# Tuning a minibinder against a phage T4 protein

Target, the uncharacterized 12.4 kDa protein of the phage T4 nrdA-td intergenic region: MTNYSSVGRLCRVVNKYKSDFDVNIHRGTFWGNYVGKDAGSREAAIELFKKDFIRRIKSGEITKAHLEPLRGMRLGCTCKPKPCHGDIIAHIVNRLFKDDFQVEDLCN

Starting minibinder, 84 residues: QRLTPREARERRLLLRLARATLRFFRRPSRRPQSAETLRNRAEYARRIVEAAAPSVTPSLRRILQEVDRAFRGARRRHLRRAAQ

Predicted complex (target, then binder):
């Protein structure tokens, strides 16, 4: 099962212009921040994404099957070192696939 | 067999992800990719295929098999270049 890169590497965001990356998270992909497109600030865009992402997980629109492939992957964006929506994705992935965490815990 | 609305949405996502992965493995790279990057992208593709297996139609299964073949081809070409 764990014959590849089984070390406990975290899912994380990297700047795709400064680093190799594994998964593209820009608009144009499933992982893009569409709800935050016209938000008035970076923080507002991230908060809109967070609320929508959690809603999609709770509704089953996004399942563990969609999220598990992201374990240990570098998520490519143009934002770093500034915060972005990818930080929400990475945090949830790392929590879901580190012991003791359940999908229901996202609501608290 | 018929899919529920939830299963149909999941299938559409997995097809989209599989096609994006095929484009990566079929497109010649202008810049060398590190062995780590190739391995990680192949692992991402494999995980998508594994996640799809319980819920797939025959047509989706064929596309996912194409992804697996494309990965194996890309890995073999990478190993040959590394040996030169």

Every structure and binding outcome here was computed, and none was measured.

The binder met the target through helices 1 and 2 and the loop between them. Helix 1 placed Leu13 against target Phe30 and His66. On helix 2, Tyr44 nestled among target Val23, Pro69, Leu70 and Met73. Binder Ser34, Thr37, Asn40 and Arg41 hydrogen-bonded to the target stretch from Asp20 to Asp22. Each mutant was made from, and compared with, the best binder so far, called the incumbent.

## 1. Q33F and E43L

Taken as a pair, Q33F and E43L appeared binding-neutral in the prediction. On helix 2, Glu43 had rested against target Met73, and leucine also reached target Phe101 and Leu106. Loop position 33 had no lasting partner. The added hydrophobic contact brought no net advantage, so the starting design remained the incumbent.

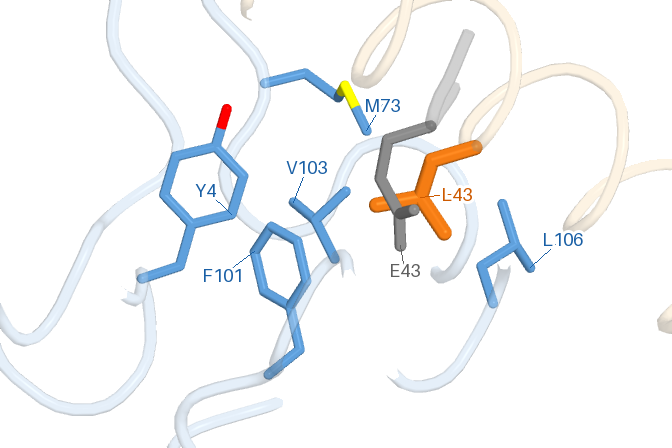
E43L beside target Met73, Phe101 and Leu106, with the old side chain gray, the new one orange and target residues blue. Here and below, any dashes link polar atoms that lie close in one sampled model; the discussion ignores those that don't recur across predictions.

## 2. S29R, T37S and R81E

My guess from the model was that S29R, T37S and R81E weakened binding. Only position 37, on helix 2, steadily touched the target. Threonine had hydrogen-bonded to target Asp20 and Arg74, whereas serine bonded to the backbone of target Phe21. That exchange could not be separated from the two charge changes, and all were dropped.

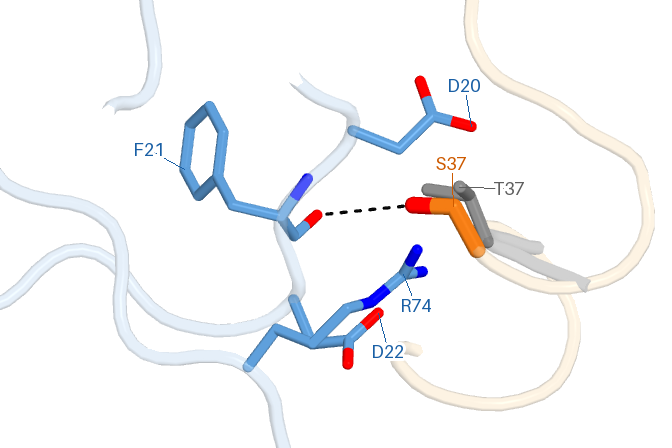
T37S with target Asp20, Phe21, Asp22 and Arg74.

## 3. T21I, T37A and E43L

Our model suggested that T21I, T37A and E43L hindered recognition of the target. Ala37 still touched target Asp20 but had no hydroxyl to bond with it or with target Arg74, a plausible cost. Leu43 stayed against target Met73, and binder position 21 made no stable contact. The incumbent stood.

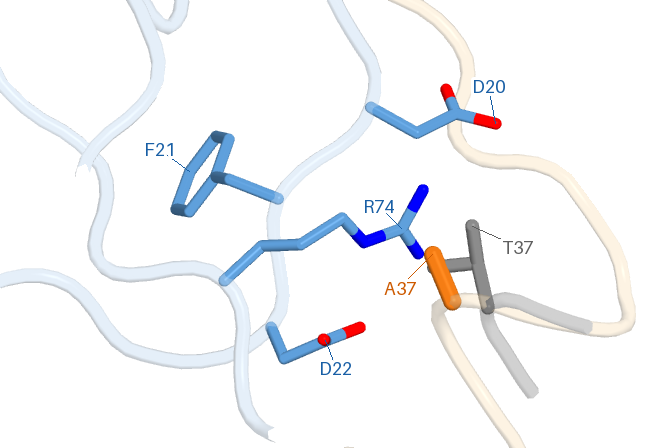
T37A near target Asp20 and Arg74.

## 4. T57S, G73R and H78F

Introduced into the incumbent, T57S, G73R and H78F produced no net change in predicted binding. Position 57 lay in a binder loop and the others on helix 3. None engaged the target before or after, which fitted the outcome, and none was kept.

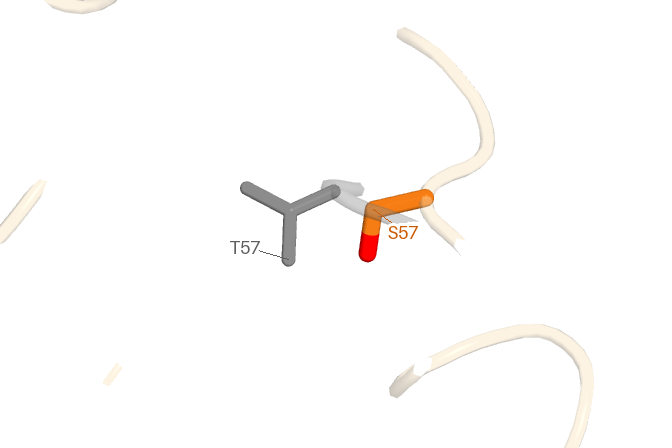
T57S, with the old binder laid onto the new pose and no target residue close enough to draw.

## 5. P32V, E43L and G73R

Taken together, P32V, E43L and G73R appeared neutral for computed binding and were set aside. Leu43 leaned on target Met73 as glutamate had, while binder positions 32 and 73 stayed out of the interface. Binder Glu36 traded its salt bridge with target Arg9 for a hydrogen bond to target Ser5.

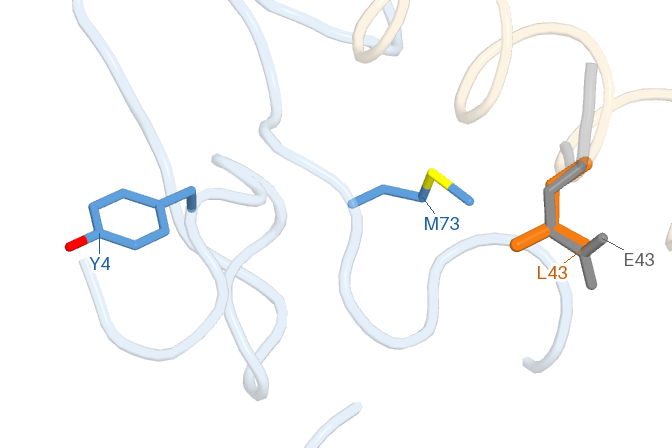
E43L with target Tyr4 and Met73.

## 6. L13S and R46S

My reading of the prediction was that L13S and R46S strengthened binding greatly. Leu13 had only rested against target Phe30 and His66, but Ser13 hydrogen-bonded to His66 and the backbone of target Glu61. Nearby, binder Arg16 gained a salt bridge to that glutamate, and binder Leu14 reached target Ala65.

A small polar side chain may have let helix 1 settle closer while satisfying the target's polar groups. Position 46, on helix 2, had no steady partner, making Ser13 the likelier cause, though it was not tested alone. This mutant became the incumbent.

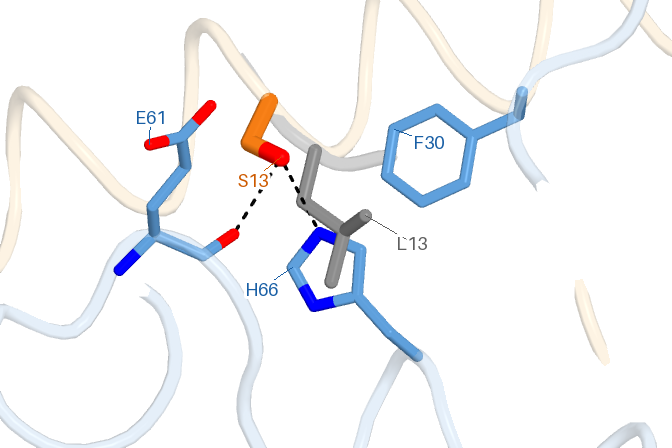
L13S with target Phe30, Glu61 and His66, the old binder laid onto the new pose.

## 7. T37S and E43L

Our model suggested that T37S and E43L did not affect recognition, and the incumbent stayed. Ser37 again exchanged bonds to target Asp20 and Arg74 for one to the target Phe21 backbone, and Leu43 still touched target Met73. Serine was evidently tolerable here, which cautioned against blaming it alone for mutant 2.

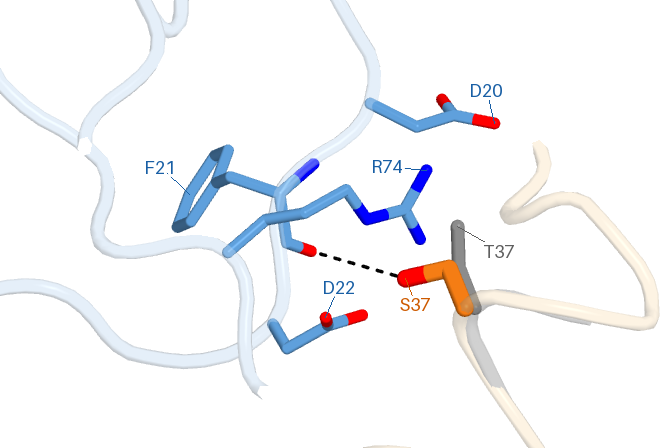
T37S beside target Asp20, Phe21 and Arg74.

## 8. E43L, R62Q and D68Y

Introduced into the incumbent, E43L, R62Q and D68Y produced a gain in predicted binding, and all three were carried forward. Leu43 offered target Met73 a nonpolar neighbor, and binder Phe24 newly met target Phe21 and Asn24. Earlier mutants containing E43L had not improved, so the helix 3 mutations may have contributed indirectly, although neither held a target contact.

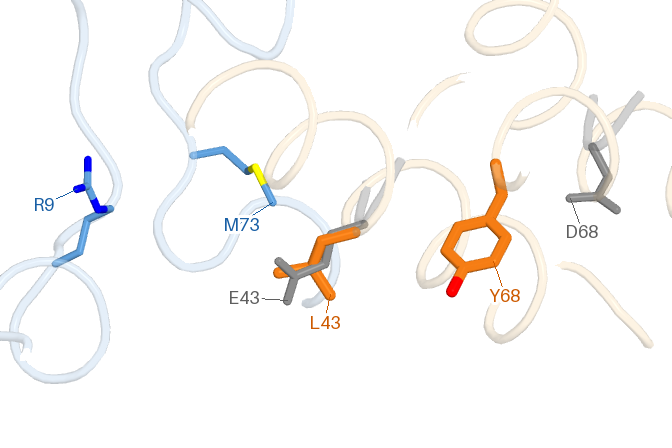
E43L and D68Y with target Arg9 and Met73.

## 9. N40H and Y44F

Taken as a pair, N40H and Y44F appeared to disfavor binding in the model and were discarded. His40 still touched target Asp22 but lost the hydrogen bond to it. Phe44 kept the hydrophobic neighbors of tyrosine but lacked the hydroxyl that had bonded to target Trp31. Either polar loss on helix 2 could have mattered.

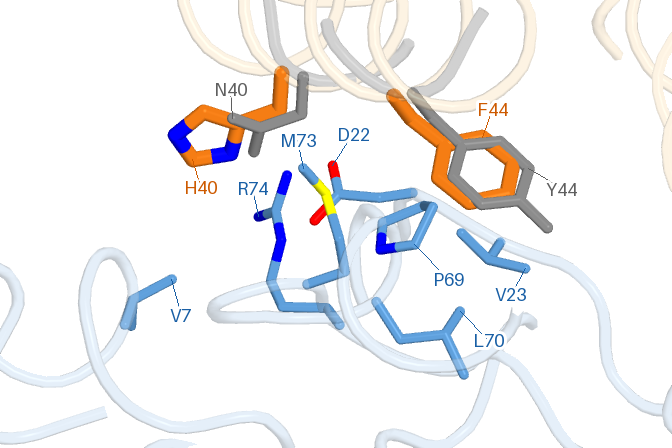
Y44F and N40H among target Asp22, Val23, Pro69, Leu70 and Met73.

## 10. N40R

My guess from the prediction was that N40R weakened binding. Asn40 had hydrogen-bonded to target Asp22. Arginine formed a salt bridge there, but also brought its positive charge close to target Arg74. Repulsion or extra bulk probably outweighed the new ion pair, and asparagine was retained.

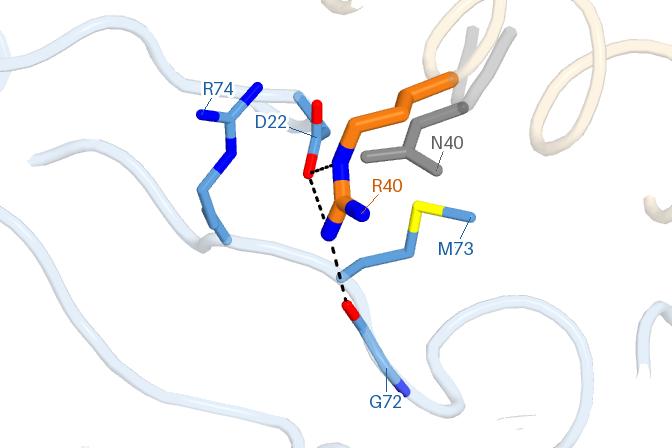
N40R with target Asp22, Gly72, Met73 and Arg74.

## 11. S46R and E50R

Our model suggested that S46R and E50R enhanced recognition, and this mutant became the incumbent. Neither helix 2 position held a target contact before or after, so contacts did not explain the gain. Because S46R restored the original arginine, the result supported Ser13 as the useful change in mutant 6.

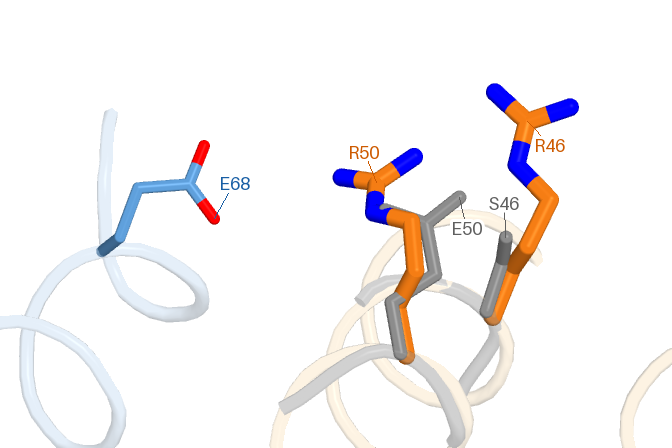
E50R and S46R with target Glu68.

## 12. L17S, R41V and A51W

Introduced into the incumbent, L17S, R41V and A51W produced a large loss in predicted binding and were rejected. On helix 1, Leu17 had touched target Phe30, Trp31 and His66, but serine reached only Phe30. Val41 gave up arginine's hold on target Phe21 and Asp22. Trp51 spread beyond target Ala65 to Lys64, Glu68 and Pro69, and the binder shifted. Lost anchors, added bulk or both may have unseated it.

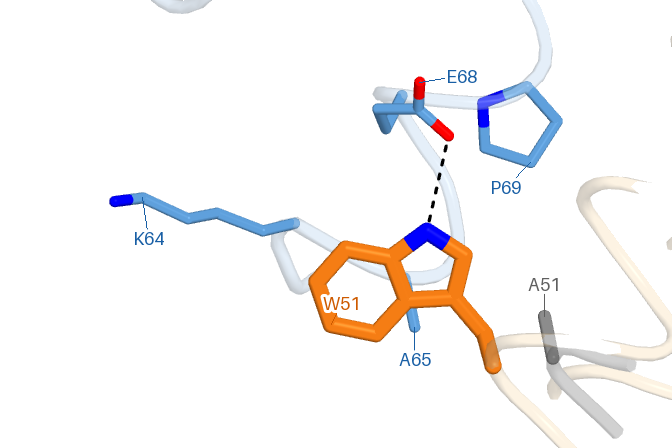
A51W against target Lys64, Ala65, Glu68 and Pro69.

## 13. S13R and S34T

Taken together, S13R and S34T appeared to disfavor modelled binding strongly, and neither was kept. In the loop, Thr34 preserved the hydrogen bond to target Asp20. Arg13 bonded to the backbone of target Gly60 but lost serine's bonds to target Glu61 and His66, and other helix 1 contacts disappeared. A long side chain at position 13 seemed the likelier problem.

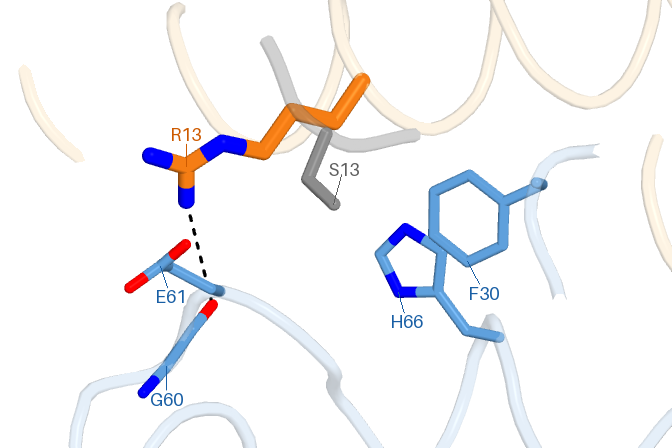
S13R with target Phe30, Gly60, Glu61 and His66.

## 14. N40E and A51L

My reading of the model was that N40E and A51L weakened binding greatly, leaving the incumbent in place. Glu40 gained a salt bridge with target Arg9 but sat beside the like charge of target Asp22. Leu51 extended to target Glu68 and Pro69, while binder Arg47 lost its salt bridge to that glutamate. Repulsion and crowding were both plausible causes.

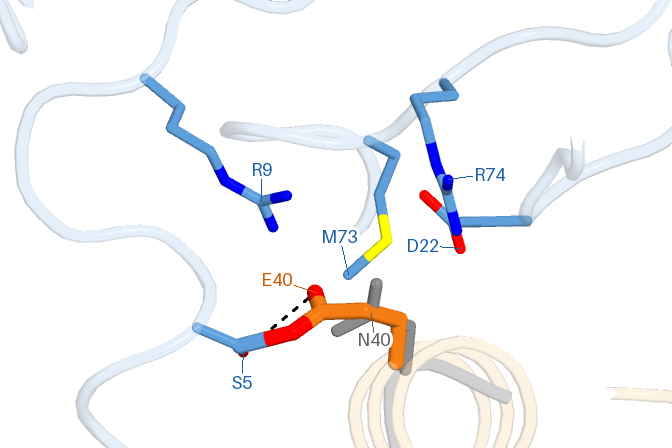
N40E among target Ser5, Arg9, Asp22 and Arg74.

## 15. R69G

Our model suggested that R69G did not affect recognition. Neither arginine nor glycine at this helix 3 position engaged the target. Glycine tends to destabilize helices, but no net penalty showed here, and the mutation was not adopted.

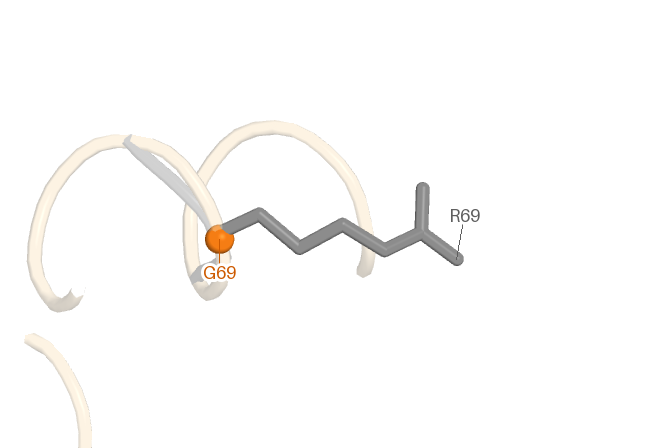
R69G, with no target residue near enough to draw.

## 16. R31W and R41L

Introduced into the incumbent, R31W and R41L produced a loss in computed binding and were dropped. Loop residue Arg31 had hydrogen-bonded to the target backbone at Lys16 and Ser19, and binder Arg41 to that at Phe21. Trp31 found no steady partner, and Leu41 only grazed target Asp22. These backbone groups apparently suited long hydrogen-bond donors better than hydrophobic bulk.

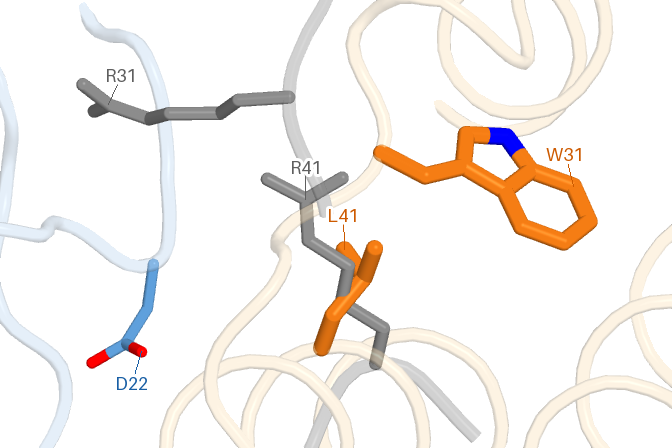
R31W and R41L with target Asp22, the old binder laid onto the new pose.

## 17. R61L

Taken on its own, R61L appeared to favor predicted binding slightly, and the mutant became the incumbent. This helix 3 position had no stable target contact with either side chain, so the interface offered no explanation for the small gain.

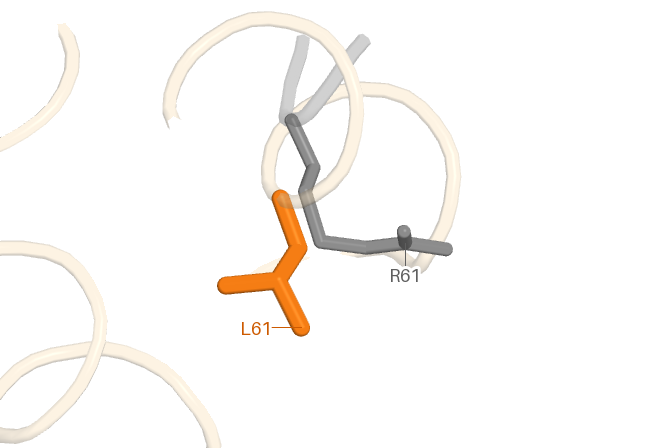
R61L, with no target residue within drawing range.

## 18. P58A

My guess from the model was that P58A weakened binding, so proline stayed. Neither residue engaged the target. Proline may have helped shape the start of helix 3, but the contacts left the result unexplained.

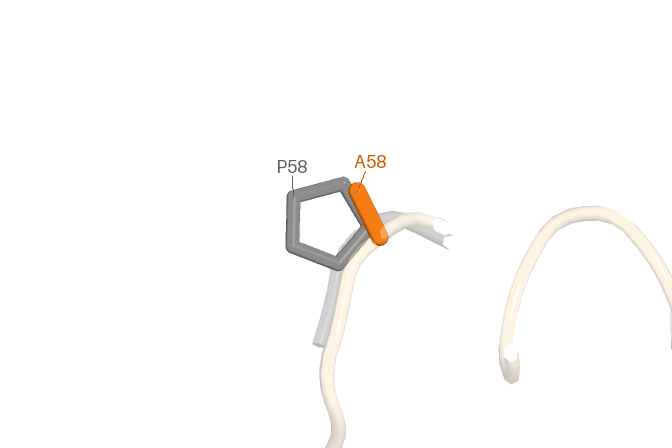
P58A, with no target residue close enough to show.

## The resulting design and what the target wanted

Mutant 17 was the best design overall: QRLTPREARERRSLLRLARATLRFFRRPSRRPQSAETLRNRALYARRIVRAAAPSVTPSLLQILQEVYRAFRGARRRHLRRAAQ

It carried L13S, E43L, E50R, R61L, R62Q and D68Y. Its predicted binding was far better than that of the starting design, and its interface was modelled with confidence.

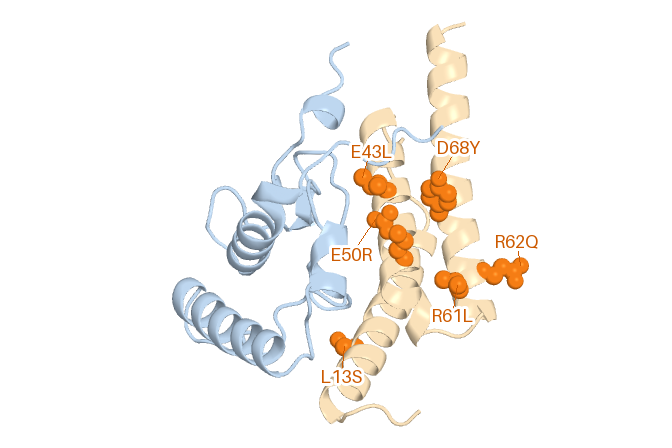
The final complex, with the target pale blue, the binder pale orange and side chains that differ from the start as orange spheres.

On helix 1, the predictions favored a small hydrogen-bonding residue at position 13, facing target Glu61 and His66, and a hydrophobic Leu17 against target Phe30 and Trp31. On helix 2, they favored Tyr44, whose ring lay in the hydrophobic patch while its hydroxyl reached target Trp31, and a small Ala51 beside target Ala65. Position 43 accepted glutamate or leucine.

Around target Asp20 to Asp22, they favored polar binder residues: arginines at 31 and 41, a hydroxyl at 37 and neutral asparagine at 40. They disfavored either charge at 40, bulk at 13 or 51, hydrophobic replacements for those arginines, and alanine in place of Pro58. Most of these preferences were inferred from combined mutations, so they were less certain than the single tests at positions 40 and 58.